Designing a minibinder against AmmeMemoRadiSam system protein A

An arginine projected from a target helix into a row of acidic side chains on the binder, giving this site its most distinctive feature. The target was AmmeMemoRadiSam system protein A from Gammaproteobacteria, and the binder was a 63-residue miniprotein. All structures here were predicted, and every change in binding was computed from them rather than measured.

Target sequence: MNSTSQFSREDKKILLEIARQSVLHGLSTGRPLPVKVTDYSHQLQEQRASFVTLKKDGQLRGCIGMLEAVRPVVEDVSENAFSAAFRDSRFAPVTADEIDMMDFHISILSAPQPIEFSSEQDLLKKIRPNIDGLILVDGNRRGTFLPTVWESLPDPKNFLQQLKLKAGLSKNEWSEKIRILRYQTESIGTDCE

Starting binder: MEELEEAIKKMLEEELEDLKEYLKERGKEVIKIFKISSNKNSSFATLLYKDNGKERLVTIFIL

Backbone model:
Amino acid sequence: MNSTSQFSREDKKILLEIARQSVLHGLSTGRPLPVKVTDYSHQLQEQRASFVTLKKDGQLRGCIGMLEAVRPVVEDVSENAFSAAFRDSRFAPVTADEIDMMDFHISILSAPQPIEFSSEQDLLKKIRPNIDGLILVDGNRRGTFLPTVWESLPDPKNFLQQLKLKAGLSKNEWSEKIRILRYQTESIGTDCE
Amino acid sequence: MEELEEAIKKMLEEELEDLKEYLKERGKEVIKIFKISSNKNSSFATLLYKDNGKERLVTIFIL
Repeated sequence: MNSTSQFSREDKKILLEIARQSVLHGLSTGRPLPVKVTDYSHQLQEQRASFVTLKKDGQLRGCIGMLEAVRPVVEDVSENAFSAAFRDSRFAPVTADEIDMMDFHISILSAPQPIEFSSEQDLLKKIRPNIDGLILVDGNRRGTFLPTVWESLPDPKNFLQQLKLKAGLSKNEWSEKIRILRYQTESIGTDCE
Repeated sequence: MEELEEAIKKMLEEELEDLKEYLKERGKEVIKIFKISSNKNSSFATLLYKDNGKERLVTIFIL
């Protein structure tokens, strides 16, 4: 049961190494690490969405990812690590002297699934703190919180209100057009958290 | 802050171009860009593409 949806310890180490090597490759070439997908285990060849988070001294240094799977997870991690390091415009590109100072974290997403609900109050009863990542969709407005956000926003009402703000709605806005999807993540990191 | 939002928009456009190329190389049809959002609260880009006749969305997010 759990083995079909979870990566082995070795595969997790491989994904972290790909992320680190993609940043190193980007420093020398300006491009993400090319990966030969067929060199990797079947699990690592599966199409999965990921987010790569870089931290330095406990502070966010970059975070880029995908909400839907479009490429093998080894490619997705390579691309997202490169983008988090060099293209996240909130930060200057990562430099060579920063590499050994950075913590890498990878979130591998399950396929997002719609939540069925009859009202906002019904939705609040169905979302699961510390388990669900959520995507809010309202037409072209979108926002997401990874499951780790529950650590700072443990109350479902507040979590949903902040997710609305993230998506560009007002915190008390509600309409029948709003769709909510849930996903879970496998976390892979050098600091476990 | 308007300068940061413009930089984010340009970055998302670069990510979209790379993603479009990736999809085209694999025989998938890019149909349209749904949205590029580059404000402080929500920065993302969404594509609609077709994969073996089935329409799919893909979203690049800055968290």

That arginine was target R87, which formed salt bridges with E14, E15 and D18 on the binder's first helix. Nearby, the binder's third strand paired through backbone hydrogen bonds with target C63, G65 and L67, placing binder F61 and L63 against target F51. Each round made a pair of replacements in the current lead, the best design up to that point.

Round 1 introduced M11P and Y22L, which were predicted to destabilize the complex severely. Binder P11 still lay against target R87, and L22 against R71, but the tyrosine's hydrogen bond to target E75 was gone. The start of the helix also lost its contacts with target S89 and R90. Proline lacks the amide hydrogen a helix needs and may have distorted this one, although the missing hydroxyl could also have contributed.

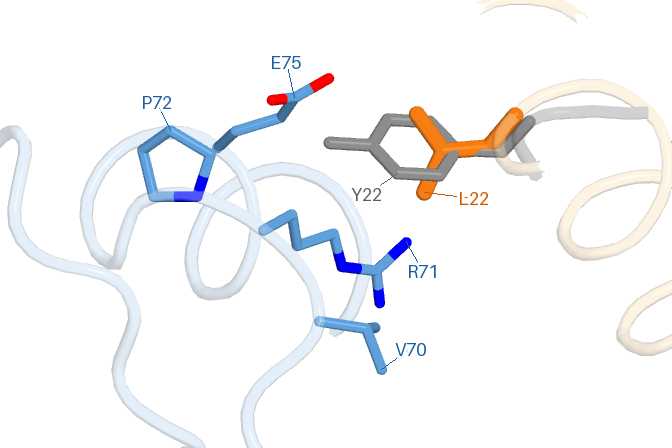
Y22L, with the old side chain in gray, the new one in orange, and target V70, R71, P72 and E75 in blue. The close-ups each come from a single predicted structure, whose polar contacts are dashed; only those that persist from model to model count as bonds in the text.

With L4I and I60L in round 2, predicted affinity was lower. On the helix, L4 had rested on target R90, whereas I4 only grazed S89. On the third strand, L60 kept the contact with target M66 and added I64, while elsewhere binder E14 lost its salt bridge to R87. Even exchanging isomers changes side-chain shape, perhaps enough here to shift the helix.

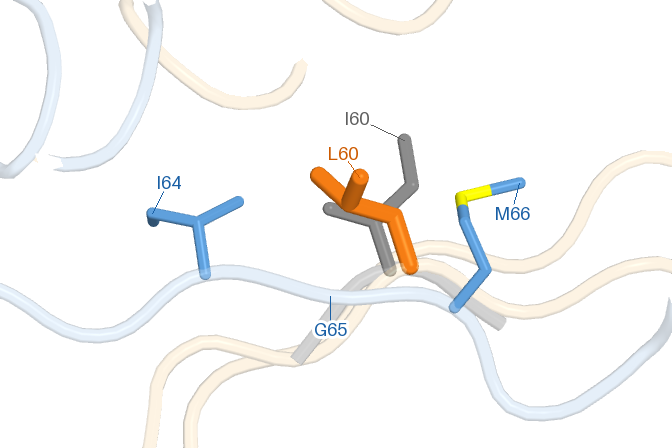
I60L beside target I64, G65 and M66.

Round 3 paired E15F with Y49L, and the design was predicted to bind far worse. Binder E15 had hydrogen-bonded to target S83 as well as pairing with R87, and Y49, on the second strand, had covered target V70. Phenylalanine can supply neither polar interaction, but the variant could not be placed reliably on the target, so there were no new contacts to interpret.

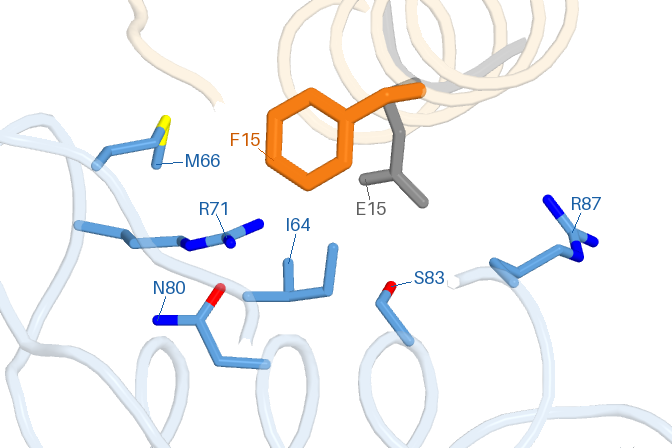
E15F among target I64, M66, R71, N80, S83 and R87.

In round 4, E15D and L19M were predicted to impair binding greatly. Aspartate keeps the charge that faced target R87 but has less reach, and methionine put a more flexible chain where binder L19 had met target M66. Again the binding arrangement was uncertain, and the loss could not be assigned to either helix replacement.

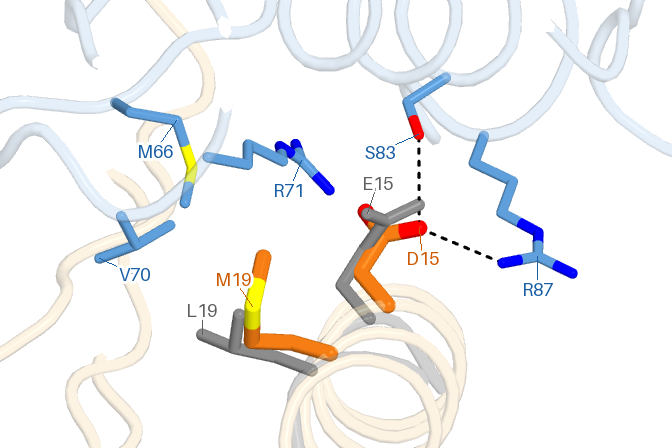
E15D and L19M with target M66, V70, R71, S83 and R87.

Round 5 brought S42N and I62M, which were predicted to improve binding. In a binder loop, N42 retained serine's hydrogen bonds to the backbone of target R142 and K166, and also leaned against K166. On the third strand, M62 kept isoleucine's contacts with target I64 and R90 and extended to D88. Binder L63 picked up target T144, and L4 moved from R90 to S89. Both longer side chains added contact while preserving what was there, so either could have been responsible. This design became the current lead.

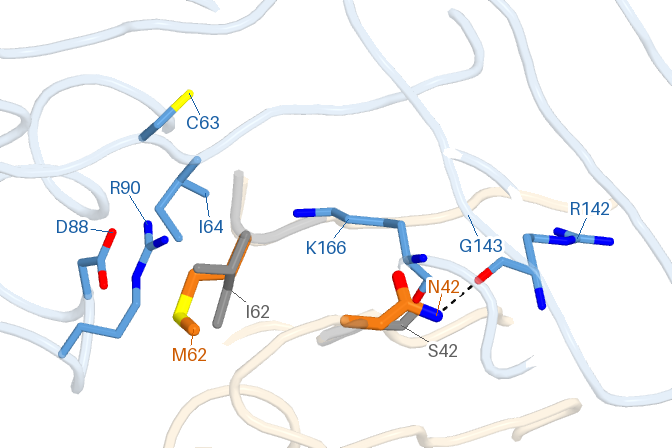
I62M and S42N with target I64, D88, R90, R142 and K166.

Predicted affinity was much lower with I8H and T46Y in round 6. On the helix, I8 had only brushed target S89, while H8 sat against it and formed a hydrogen bond. On the second strand, Y46 likewise made fuller contact with target R142 than threonine had. However, binder L4 and A7 let go of S89, and K35 lost its packing against target N140. The new rings may have made their contacts by displacing their neighbours.

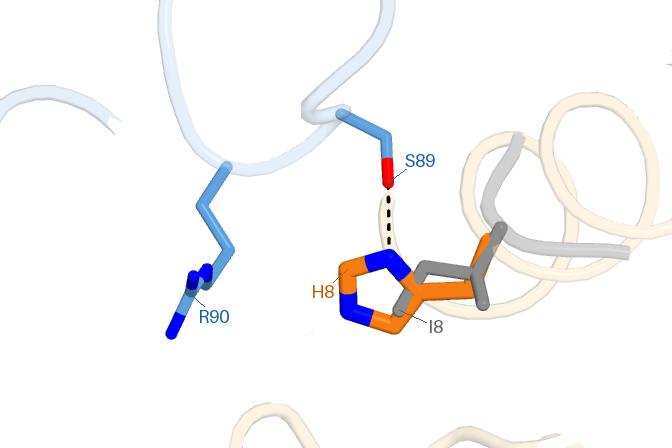
I8H next to target S89 and R90.

The round 7 replacements, F34L and K40P, were predicted to stabilize the complex. On the first strand, F34 had no lasting target contact and L34 just reached N140. In the loop, K40 had skimmed target R90, while P40 stayed clear. Binder V58 gained a contact with target M66, but these small changes hardly explained the result. Proline may have stiffened the loop, or leucine may have suited the binder's own fold. Both were carried forward in the current lead.

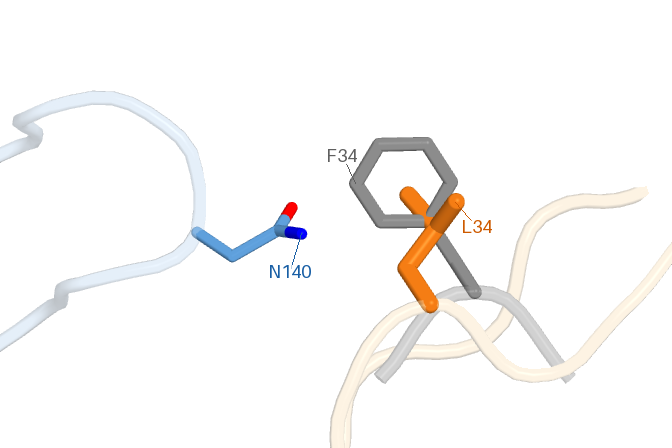
F34L near target N140.

Round 8 tried K28M and R56K, and predicted affinity was essentially unchanged. Neither the loop position 28 nor the third-strand position 56 engaged the target consistently, before or after. The current lead was kept.

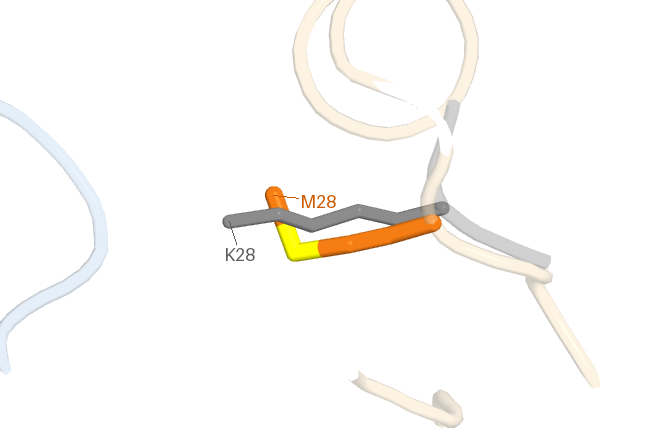
K28M, with no target residue close enough to be drawn.

E15K and D18S, in round 9, were predicted to be harmful. Binder K15 still hydrogen-bonded to target S83, but S18 had no stable partner, and the salt bridges to R87 all disappeared, including that from the unchanged E14. Removing acids and adding a positive charge beside an arginine plausibly accounted for the loss. It was milder than in rounds 3 and 4, which had different accompanying replacements and an earlier lead, so charge at position 15 could not be the whole story.

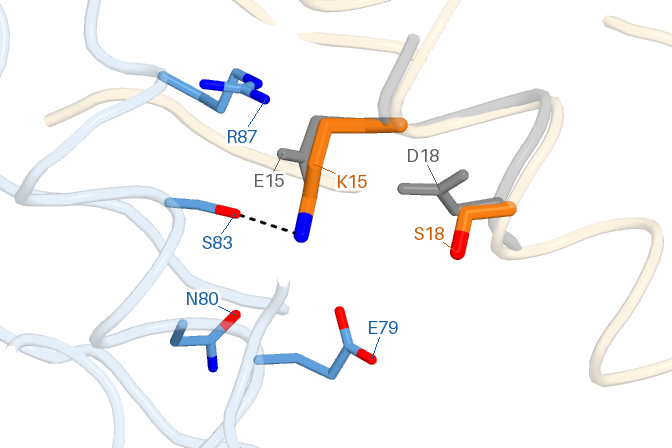
E15K and D18S facing target E79, N80, S83 and R87.

Round 10 combined A7L with L34E, a pair predicted to be harmless but no improvement. Binder residue 7 bonded to target S89 through its backbone, which leucine did just as alanine had. E34 gave up only a marginal contact with target N140. Neither replacement was retained.

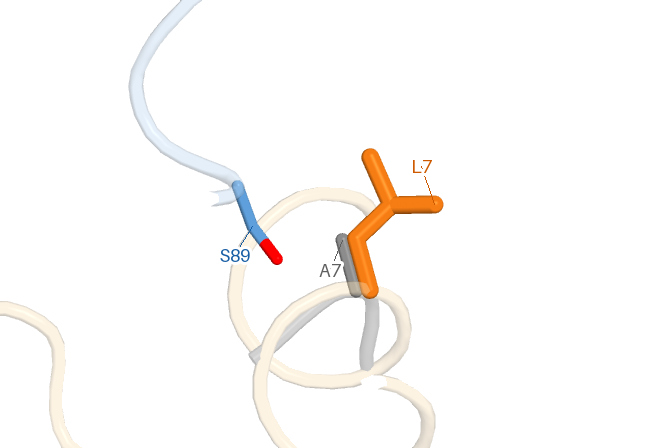
A7L beside target S89.

With D18E and Y49F in round 11, the design was predicted to bind about as well as the current lead, which stayed in place. Binder E18 preserved the salt bridge to target R87, though it came close to the like charge of target E79. F49 covered target V70 as tyrosine had, suggesting that the hydroxyl was dispensable. Binder R56 also gained a hydrogen bond to the backbone of target A69, without net benefit.

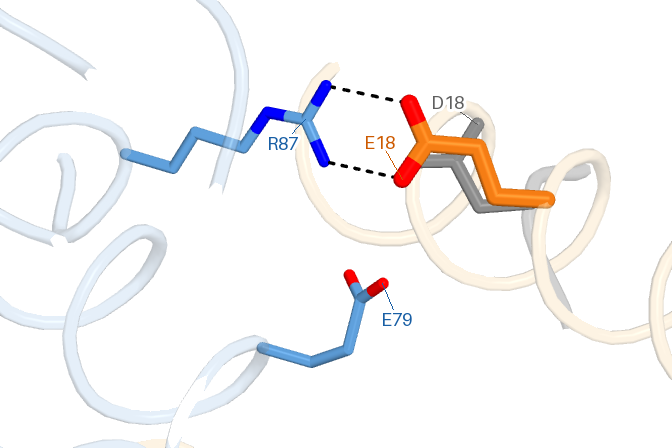
D18E with target E79 and R87.

In round 12, I8A and N42D were predicted to impair binding. Binder D42 still touched target K166 but lost the hydrogen bonds to the R142 and K166 backbone. Serine and asparagine can both donate hydrogen bonds to backbone carbonyls and aspartate cannot, which offered a likely reason. A8, like isoleucine, scarcely met target S89, yet binder L4 and A7 lost their hold on it, as in round 6. I8 may therefore have helped position the helix.

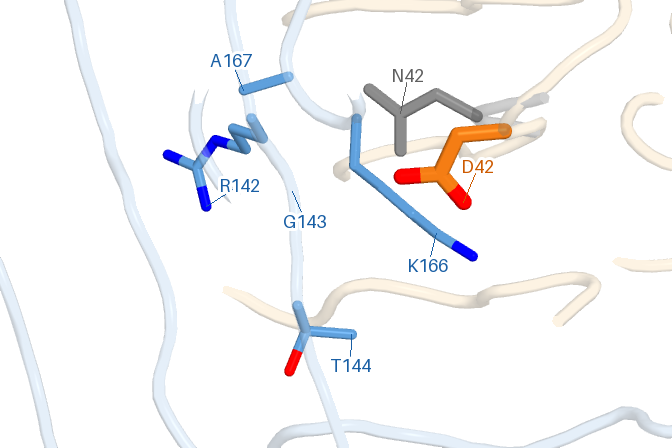
N42D among target R142, G143, T144, K166 and A167.

Round 13 made K35E and V58T, which together were predicted to be neutral. On the first strand, E35 lay more fully against target N140 than lysine had. On the third, T58 kept target M66 but traded valine's contact with V70 for a hydrogen bond to the E68 backbone. Binder R26 gained a salt bridge to target E75, while L19 lost M66. The gains and losses seemed to cancel, and the current lead stood.

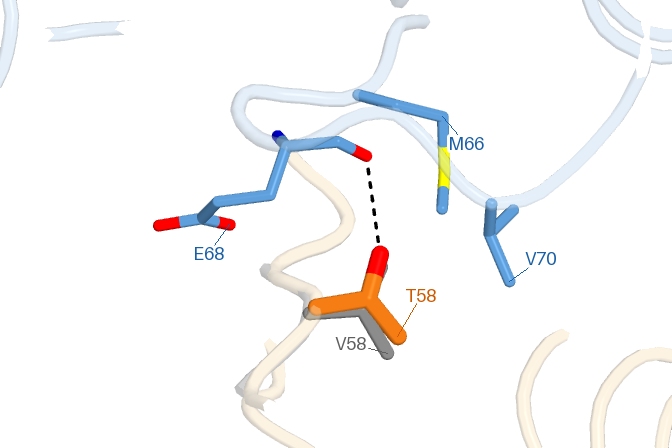
V58T alongside target M66, E68 and V70.

The design carrying E14Y and L63I in round 14 was predicted to bind worse. At the binder's C-terminus, I63 reproduced leucine's contacts with target F51, C63, T144 and L146, along with its backbone hydrogen bonds. On the helix, Y14 made only glancing contact with target R87, where glutamate had formed a salt bridge. That lost charge pair was the more visible explanation, although a poorer fit of isoleucine could not be excluded.

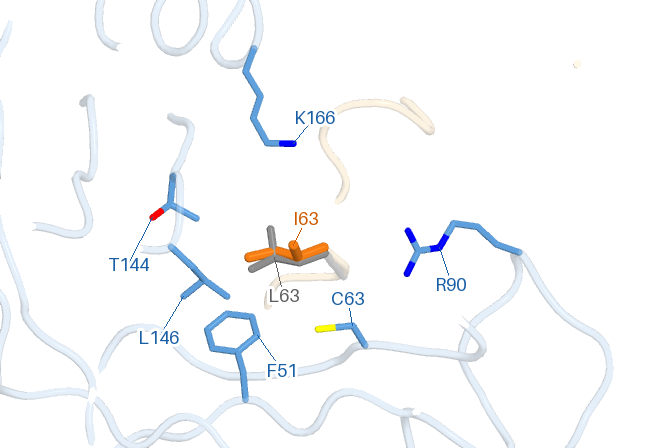
L63I with target F51, C63, R90, T144, L146 and K166.

Round 15 introduced S37I and M62F, which were predicted to destabilize the complex. Binder position 37, on the first strand, had no persistent target contact with either side chain. F62 retained target I64 but lost methionine's contacts with D88 and R90. A rigid ring probably followed this surface less well than isoleucine or methionine, both of which had reached R90.

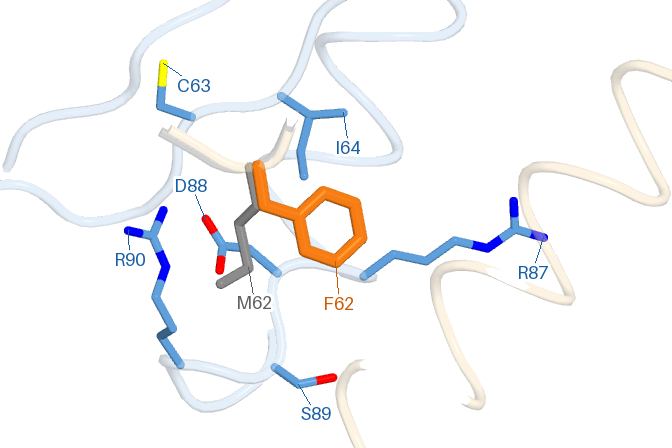
M62F near target I64, D88 and R90.

After M11G and S37N in round 16, predicted affinity was about the same, and the current lead was retained. Binder M11 had lain across target I64 and R87, while G11 barely reached R87 and S89, and N37 remained off the interface. Binder E14 and E15 now pressed against R87, and I8 against R90, perhaps offsetting the missing side chain and the contacts lost at binder L4, N41 and T59. This tolerance suggested that round 1 had suffered from proline itself or from Y22L, more than from losing methionine.

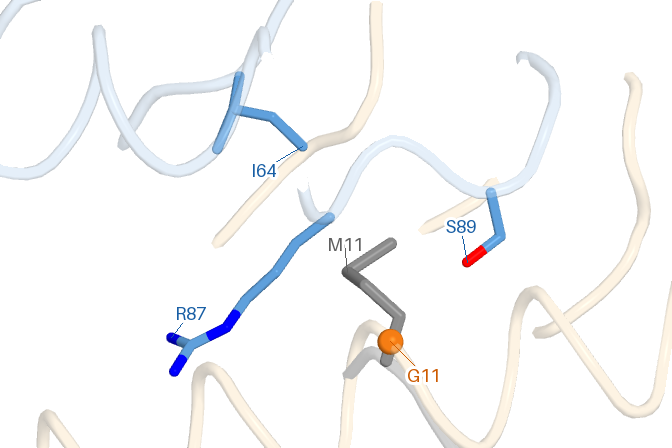
M11G opposite target I64, R87 and S89.

The best design overall came from round 7 and carried F34L, K40P, S42N and I62M. It was predicted to bind far better than the starting design, with a confidently modelled interface.

Final binder: MEELEEAIKKMLEEELEDLKEYLKERGKEVIKILKISSNPNNSFATLLYKDNGKERLVTIFML

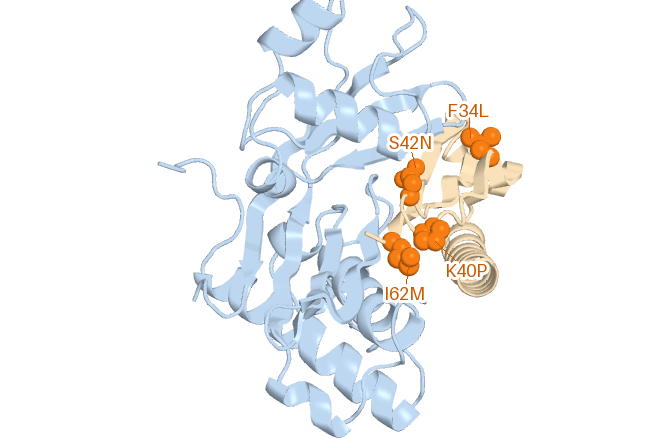
The whole final complex, with the target in pale blue, the binder in pale orange, and side chains that differ from the start as orange spheres.

Taken together, the predictions favored a binder that paired a strand with target C63 to L67 and presented an acidic helix face to target R87. Along the strand, the best design placed I60 on target M66 and F61 and L63 on F51, although F61 was never varied. The favored combination also had a flexible methionine at binder position 62, spanning target I64, D88 and R90, and a neutral hydrogen-bond donor at 42 for the R142 and K166 backbone. On the helix, the predictions favored glutamates at 14 and 15, either acid at 18, and keeping L4, I8, L19 and Y22. Either tyrosine or phenylalanine served at 49, and L34 with P40 appeared to help indirectly.

Because replacements always came in pairs, the individual cautions remain inferences. The predictions argued against removing the acids around target R87, putting proline in the helix, placing aspartate at binder position 42, or introducing rings at 8, 46 or 62. Added contacts tended to go with better predicted binding when the existing salt bridges and backbone hydrogen bonds survived.